# Fitting a nanobody to the Prp protease of Allobaculum

The surface this nanobody covered on Prp, a ribosomal-processing cysteine protease from Allobaculum, combined one face of a helix with neighbouring strands and loops. Leucines and isoleucines lay there among polar and charged side chains. Every structure and binding outcome here is a computational estimate, and none has been measured.

Target sequence: MITVKTDLRSYISIKGHAGYAPAGQDIVCAAVSTLYETLKRALPKCVVKAITENEKASVIKITPDPIIRWREEEEARDYLNFFLSGIQGIERTYPQYVQLKIGRA

Starting nanobody: EVQLLESGGGLVQPGGSLRLSCAASGFTFSKYYMSWVRQAPGKGPEWVSGIGPGFGNTYYAASVKGRFTISRDNSKNTLYLQMNSLRAEDTAVYYCARDPYYGVDDPTYPRGQGTLVTVSS

Predicted complex (target, then binder):
């Protein structure tokens, strides 16, 4: 199972493997990876505090810097919304393989 | 200037339902994440639910998932919270909030005055 975790404020974390099919044939892993890699490429560098990637997890940390220009702030919000909407779509179709968790408690 | 006005609170028995509304003005409502936050007496604020712009994807705290439904009507600049199967622990002042952009809690981001929900037998 892939677990996508976020607080809708400061980070996105992706852990685990779908286990839908063997490596190279796992369309669920491919879908999540494509969304993640696209988000990483699209985010303005000024909003990204850190990216940590290892064998256990991929984590993007976001900074709410009040000096960030209005345009970059709006773009980042749109890209994050697009990413999370895509993850929810995969979760609806493949609930046994992908789960989105909101960690705001 | 941003204005948020919550309504629909009241006294309800356990297992009952309420629908909260939030009228928004002074900003482009359809472009913002909107959320409901509640504060029980003597406790800190607790995020309850959120709804994104565009696709309108929804998010829920574990304590309310399956019982509460957030929605929005962008043509009326209004945010809603349908609360079903209410429990005593849902007793709180409920605030509509323009959810901050991804980042730390921003003490300046707008919230309404709140509407009181009391769940009592």
């Amino acid at each position: 199972m892939i677990t996508v975790k976020t607080d809708l404020r400061s980070y996105i974390s992706i852990k685990g493997h779908a286990g839908y099919a063997p490596a190279g044939q796992d369309i669920v892993c491919a879908a999540v990876s494509t969304l993640y890699e696209t988000l990483k490429r699209a985010l303005p560098k000024c909003v990204v505090k850190a990216i940590t990637e290892n064998e256990k997890a991929s984590v993007i940390k976001i900074t709410p810097d009040p000096i960030i220009r209005w345009r970059e702030e709006e773009e980042a919000r749109d890209y994050l919304n697009f990413f999370l909407s895509g993850i929810q779509g995969i979760e609806r179709t493949y609930p046994q393989y992908v789960q989105l968790k909101i960690g705001r408690a | 200037e941003v204005q948020l006005l919550e309504s629909g609170g009241g006294l309800v028995q356990p297992g009952g339902s309420l629908r909260l509304s939030c009228a928004a003005s002074g900003f482009t409502f359809s472009k913002y994440y909107m959320s409901w936050v509640r504060q029980a007496p003597g406790k800190g604020p607790e995020w309850v639910s959120g709804i994104g712009p565009g696709f309108g994807n929804t998010y829920y705290a574990a304590s309310v998932k399956g019982r509460f439904t957030i929605s929005r009507d962008n043509s009326k600049n209004t945010l809603y919270l349908q609360m079903n199967s209410l429990r005593a622990e849902d007793t709180a002042v409920y605030y509509c909030a323009r959810d901050p952009y991804y980042g730390v809690d921003d003490p300046t981001y707008p919230r309404g005055q709140g509407t009181l929900v009391t769940v009592s037998s």

Residues are numbered sequentially along each chain, without an antibody numbering scheme. Each variant was built on the best design so far, the incumbent, and compared with it. All mutations were in the nanobody.

## 1. Y102->F

The CDR3 mutation Y102->F came out far ahead in the prediction. The tyrosine had rested against target L8, R9 and L80. Phenylalanine kept those neighbours, reached I12, I62 and L84 as well, and formed a backbone-to-backbone hydrogen bond with L8.

Burying a hydroxyl without a partner is costly, so removing it probably let the ring settle among these hydrophobic side chains. This variant became the incumbent.

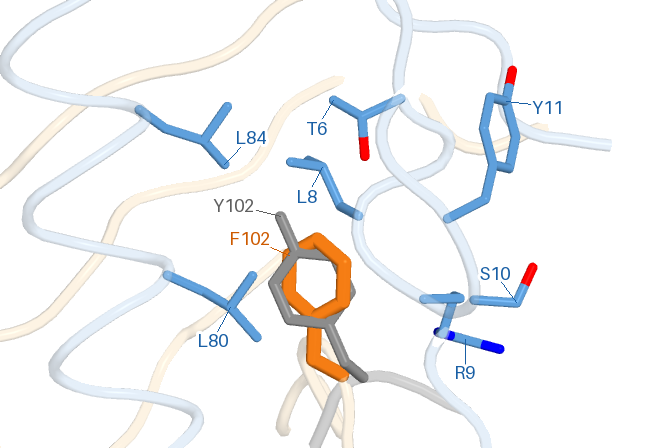
Y102->F, with the old side chain gray, the new one orange, and target residues including L8, R9, L80 and L84 blue. Here and below, any dashes link polar atoms that lie close in one sampled model; the description keeps to bonds found in a majority of the models.

## 2. F55->S/N57->L

With F55->S/N57->L in CDR2, the modelled interface deteriorated sharply. F55 had only grazed target N81, and serine found no lasting partner. N57 had hydrogen-bonded to both the backbone and side chain of N81, which a leucine side chain cannot do.

Leucine instead lay against target L84, Q88 and I102, and the nanobody shifted. The missing hydrogen bonds may explain the setback, though neither mutation was tested alone.

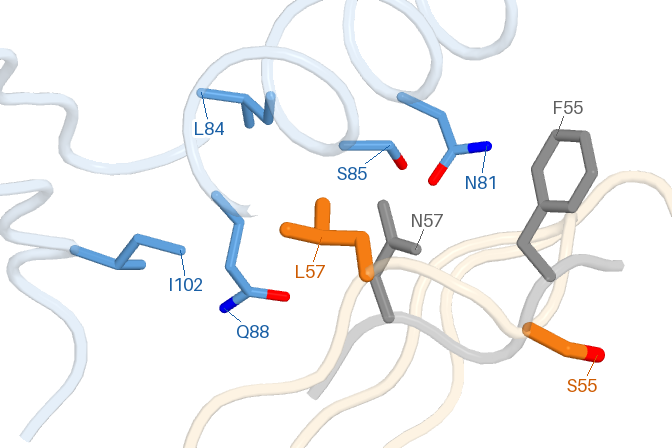
F55->S/N57->L with target N81, L84, S85, Q88 and I102.

## 3. Y33->Q

The CDR1 variant Y33->Q was predicted to bind more weakly. Tyrosine had both leaned on target N81 and hydrogen-bonded to it, whereas glutamine merely brushed target L8 and R104. Binder N57 also lost a hydrogen bond to N81. Glutamine is polar too, but apparently could not replace the ring's reach and broad surface.

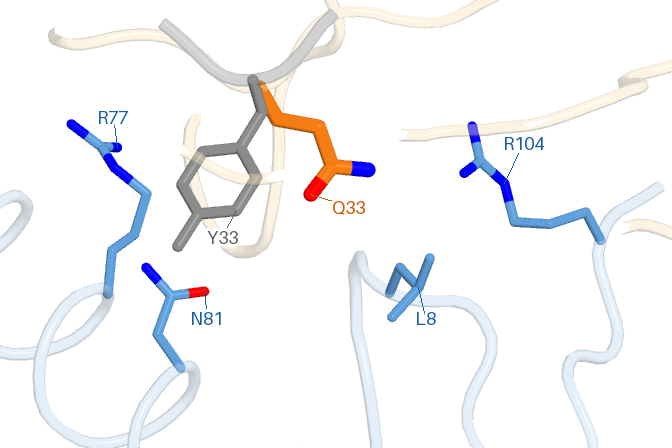
Y33->Q beside target L8, R77, N81 and R104.

## 4. Y33->F/P100->G

Changing CDR1 and CDR3 together, Y33->F/P100->G fell far behind in the prediction. Lacking its hydroxyl, position 33 gave up target N81 and met L8. Glycine lost proline's contact with target R9.

The nanobody moved, and its F102 lost the backbone bond to L8. Either the missing hydroxyl or a more flexible loop could have been responsible.

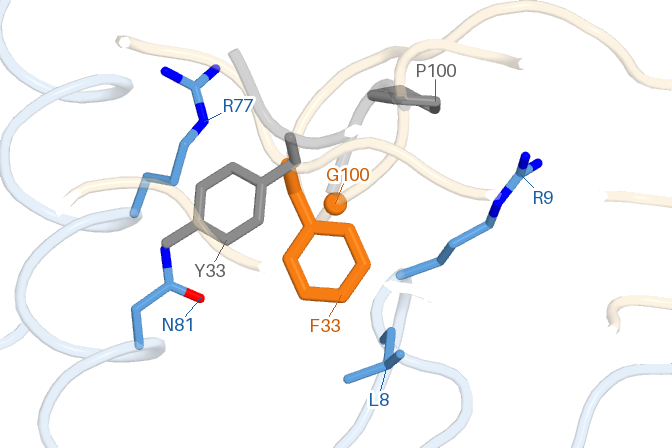
Y33->F/P100->G with target L8, R9, R77 and N81.

## 5. Y59->L

By the model, Y59->L in CDR2 made the nanobody less likely to bind. Leucine touched target L8 and I102 just as tyrosine had, so the local contacts did not explain the decline. Farther away, the binder's framework residue K65 gained a salt bridge to target E91, while binder Y33 lost its hydrogen bond to target N81.

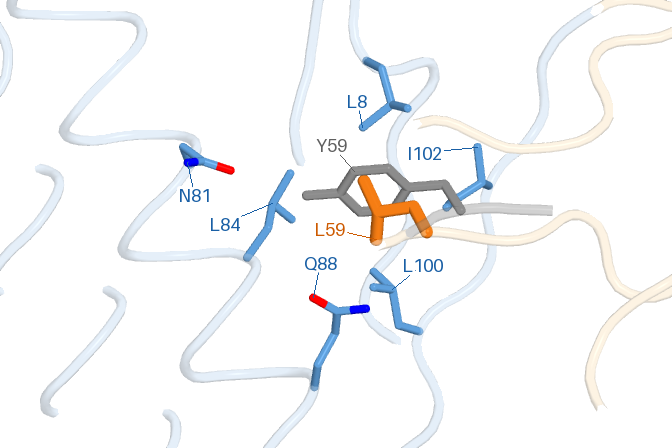
Y59->L among target residues including L8, N81, L84 and I102.

## 6. Y59->Q

Y59->Q left the nanobody much less likely to bind, by the model. The variant could not be placed on the target with confidence, so its contacts were uncertain. Tyrosine had covered target L8 and I102, and a polar amide was presumably a poorer match for that oily pair than either tyrosine or leucine.

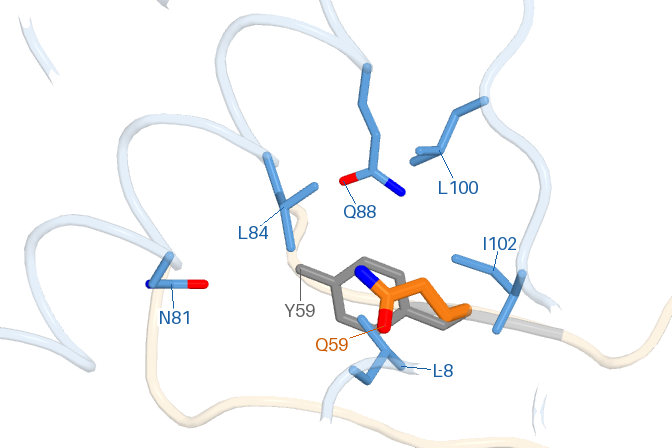
Y59->Q laid onto the earlier design's pose, with target residues including L8, L84 and I102.

## 7. F102->L

Back in CDR3, F102->L was predicted to bind far more weakly. Leucine preserved the backbone bond to target L8 and the contacts with L8, R9 and L80, but no longer reached I12, I62 or L84. Binder V104 also lost its backbone hydrogen bond to target E73. Hydrophobicity alone seemed insufficient without the ring's size and shape.

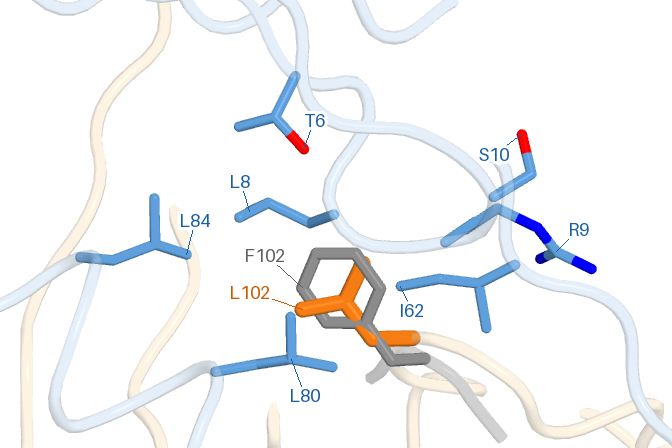
F102->L with target residues including L8, R9, I62, L80 and L84.

## 8. Y101->L/G103->Q

The CDR3 pair Y101->L/G103->Q came out far behind in the prediction. Leucine retained the contact with target L8 but lost tyrosine's packing and hydrogen bond at N81. Binder G103 had skimmed target P64, E73 and R77, whereas glutamine bonded to R9.

Binder Y33 let go of N81 as well. A looser hold on the helix was a plausible cause, but the two mutations' effects could not be separated.

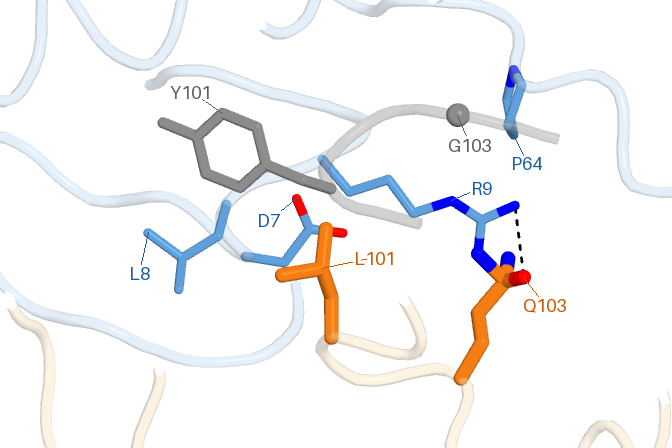
Y101->L/G103->Q near target D7, L8, R9 and P64, with the old binder laid onto the new pose.

## 9. P100->L

P100->L made binding far less likely, according to the model. Proline had sat against target R9, and with leucine no reliable binding arrangement emerged. Because proline restricts the backbone, it may have helped shape CDR3 just ahead of the loop's two aromatic residues.

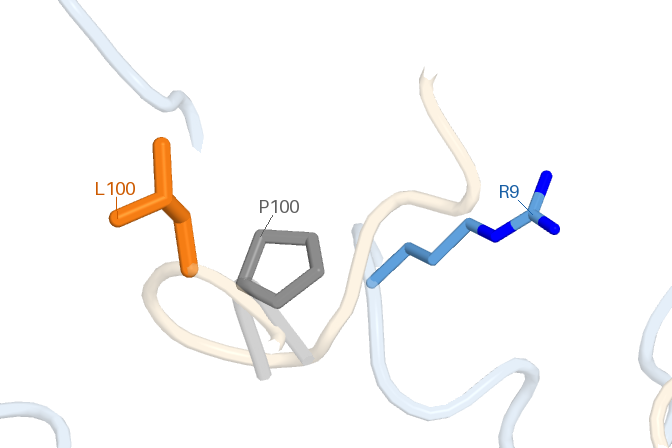
P100->L beside target R9.

## 10. G103->Y

The modelled interface deteriorated greatly with G103->Y. In place of glycine's light contacts, tyrosine hydrogen-bonded to target D7 and pressed against target R104. The nanobody changed position, and R104 lost both its salt bridge with binder D99 and its contact with framework W47. There may have been no room for a ring in the original arrangement.

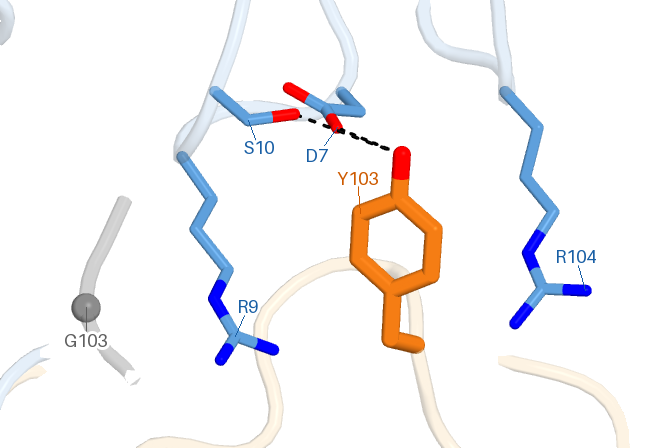
G103->Y near target D7, R9, S10 and R104, with the old binder superimposed on the new pose.

## 11. Y33->R

Y33->R put the variant far behind in the prediction. Tyrosine had engaged target N81, but the arginine variant gave no dependable pose to compare. A flexible, positively charged side chain may have been ill suited to a target surface already carrying R9 and R77.

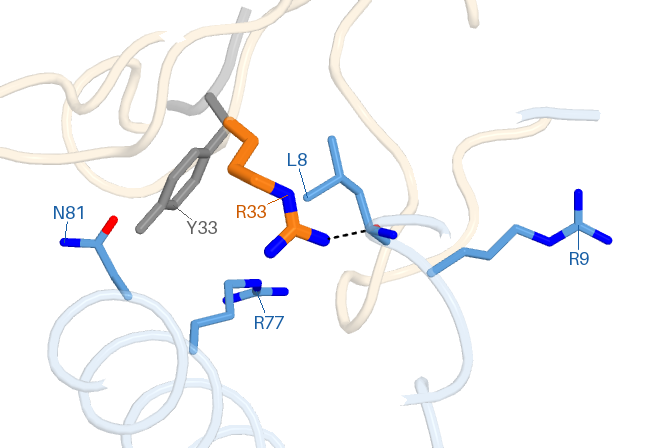
Y33->R with target L8, R9, R77 and N81.

## 12. F102->Q

Much weaker binding was predicted for F102->Q. Phenylalanine's hydrophobic contacts and its backbone bond to target L8 all disappeared, leaving glutamine in faint contact with R9 as the nanobody shifted. As with tyrosine's hydroxyl, a polar group seemed unwelcome in this pocket.

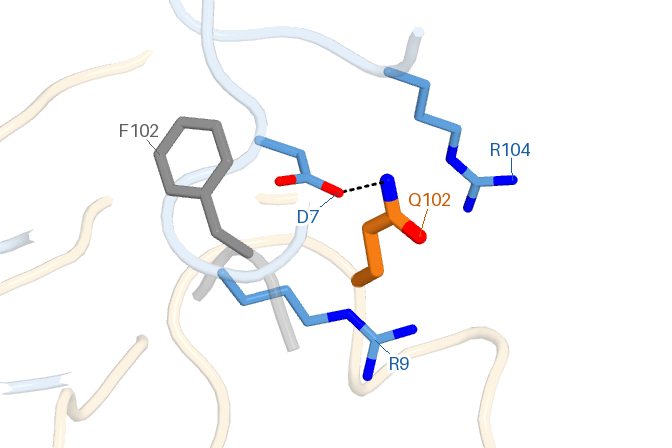
F102->Q near target D7, R9 and R104, with the old binder laid onto the new pose.

## 13. G103->F

The G103->F variant was far less likely to bind, by the model. Where glycine had lain near target P64, E73 and R77, phenylalanine met R9. The nanobody moved, separating its W47 from target L8 and R104 and breaking its D99 salt bridge to R104. Since tyrosine had fared similarly, the likely problem was bulk or the loss of glycine's backbone freedom.

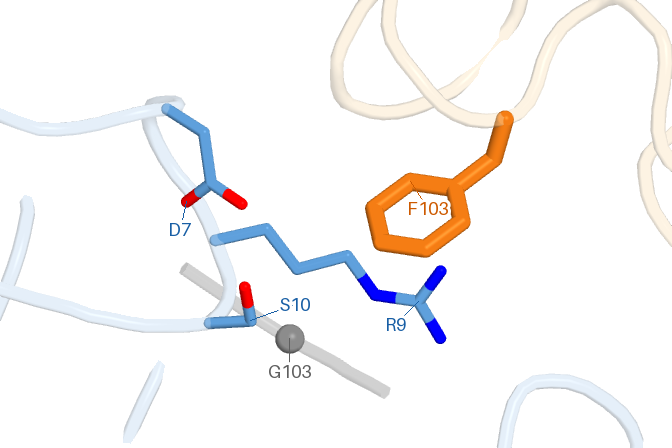
G103->F near target D7, R9 and S10, with the old binder overlaid on the new pose.

## 14. F102->I/G103->Y

Under F102->I/G103->Y, the modelled interface deteriorated severely. The pose changed, and isoleucine lay outside the hydrophobic pocket, against the target's D7 and its own G103. Tyrosine again engaged target D7 and R104, and the salt bridge from binder D99 was lost. G103->Y had been very costly alone, so isoleucine's share was unclear.

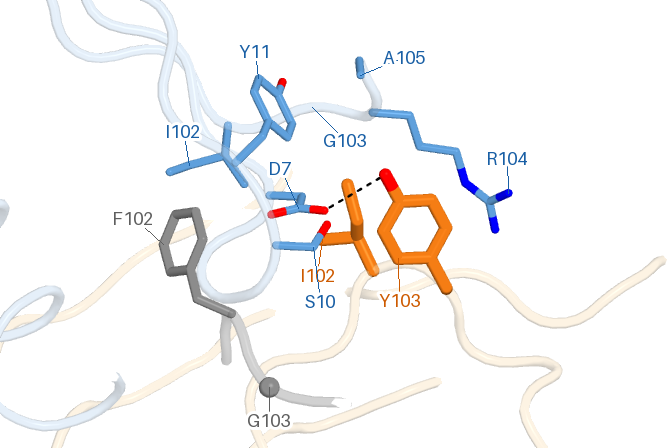
F102->I/G103->Y near target residues including D7, G103 and R104, with the old binder laid onto the new pose.

## 15. P100->W

P100->W came out behind in the prediction. Tryptophan maintained proline's contact with target R9, and binder D99 gained a salt bridge to that arginine. However, binder Y33 lost its packing and hydrogen bond with target N81, which may have outweighed the gain. The contacts did not reveal why tryptophan cost less than leucine.

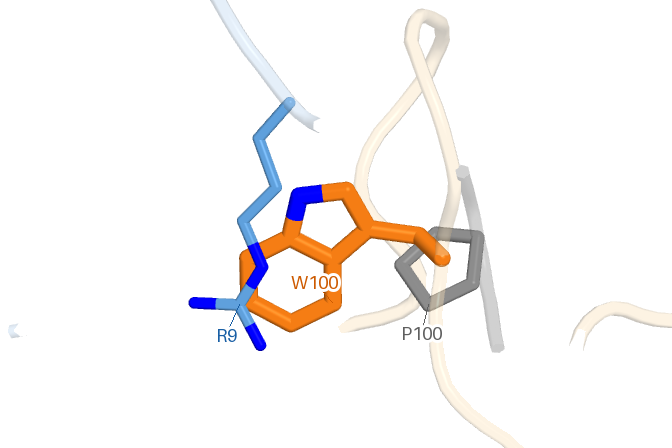
P100->W beside target R9.

## 16. N57->T/Y101->F

Spanning CDR2 and CDR3, N57->T/Y101->F was predicted to bind more tightly. Threonine kept a hydrogen bond to target N81 and the contact with S85, though not the bond to N81's backbone. Phenylalanine gave up tyrosine's hydrogen bond to N81 but stayed against target L8 and N81 and added R77.

Nearby, binder Y33 switched its hydrogen bond from N81 to the backbone of R77, while binder Y59 bonded to N81 and touched target L84. This rearranged network may have fitted the helix better, although neither mutation could be credited alone. Both were carried into the new incumbent.

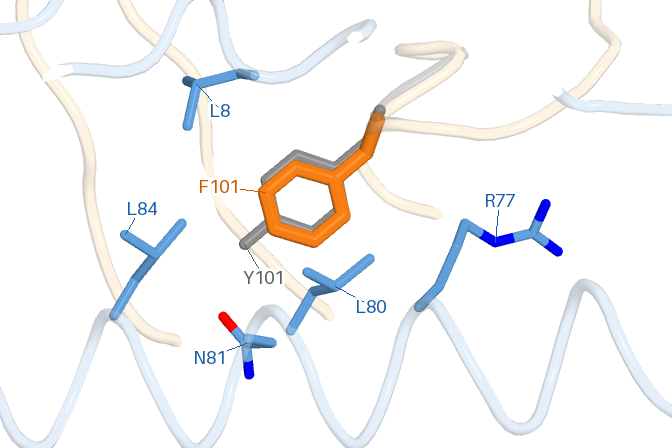
Y101->F with target L8, R77, L80, N81 and L84.

## 17. F101->Y/V104->D

Against that incumbent, the CDR3 variant F101->Y/V104->D was predicted to bind more weakly. Tyrosine kept the same target neighbours, L8, R77 and N81. Valine had nestled against target P64 and P66, with a backbone hydrogen bond to E73, and aspartate exchanged all that for a backbone bond to R9.

Binder Y33 also lost its bond to R77 and its contact with N81. A charge probably suited the two prolines poorly, but the restored hydroxyl may have contributed too.

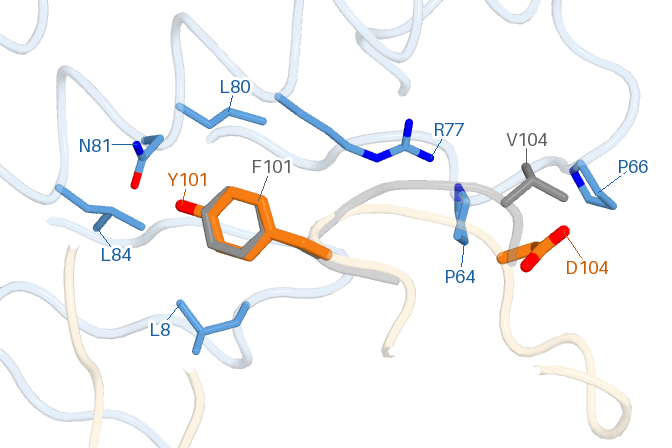
F101->Y/V104->D with target residues including L8, P64, P66, R77 and N81.

## What Prp wants from a binder

The best design was variant 16, carrying N57->T/Y101->F/Y102->F relative to the start. It came out far ahead of the starting nanobody in the prediction, with moderate confidence in its modelled interface.

Final nanobody: EVQLLESGGGLVQPGGSLRLSCAASGFTFSKYYMSWVRQAPGKGPEWVSGIGPGFGTTYYAASVKGRFTISRDNSKNTLYLQMNSLRAEDTAVYYCARDPFFGVDDPTYPRGQGTLVTVSS

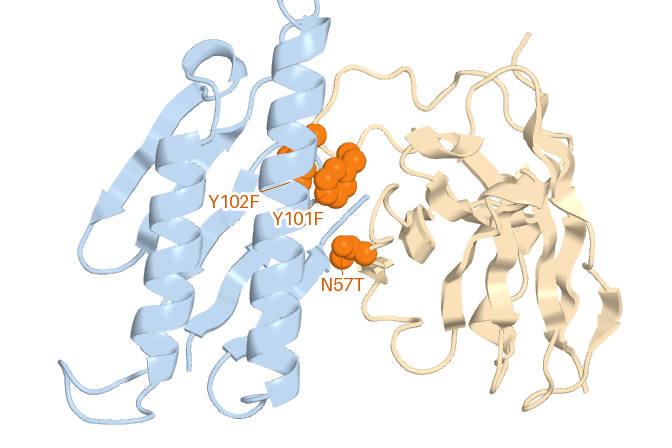
The final complex, with the target pale blue, the binder pale orange, and side chains that differ from the start as orange spheres.

The predictions most clearly favor phenylalanine at binder position 102, filling the pocket of target L8, I12, I62, L80 and L84. Around it they favor proline at 100, glycine at 103 and, on evidence from paired mutations only, phenylalanine at 101 and valine at 104.

Along the target helix, they favor binder tyrosines at 33 and 59, which combined packing with hydrogen bonds, and a small polar residue such as threonine at 57, also tested only in pairs. Binder W47 and the salt bridges from binder D99 to target R104 and binder K65 to target E91 rounded out the interface, though these positions were never varied.

The changes to avoid, by the model, are smaller or polar side chains at 102, bulky ones at 103, replacing the proline at 100, and removing the rings at 33 or 59.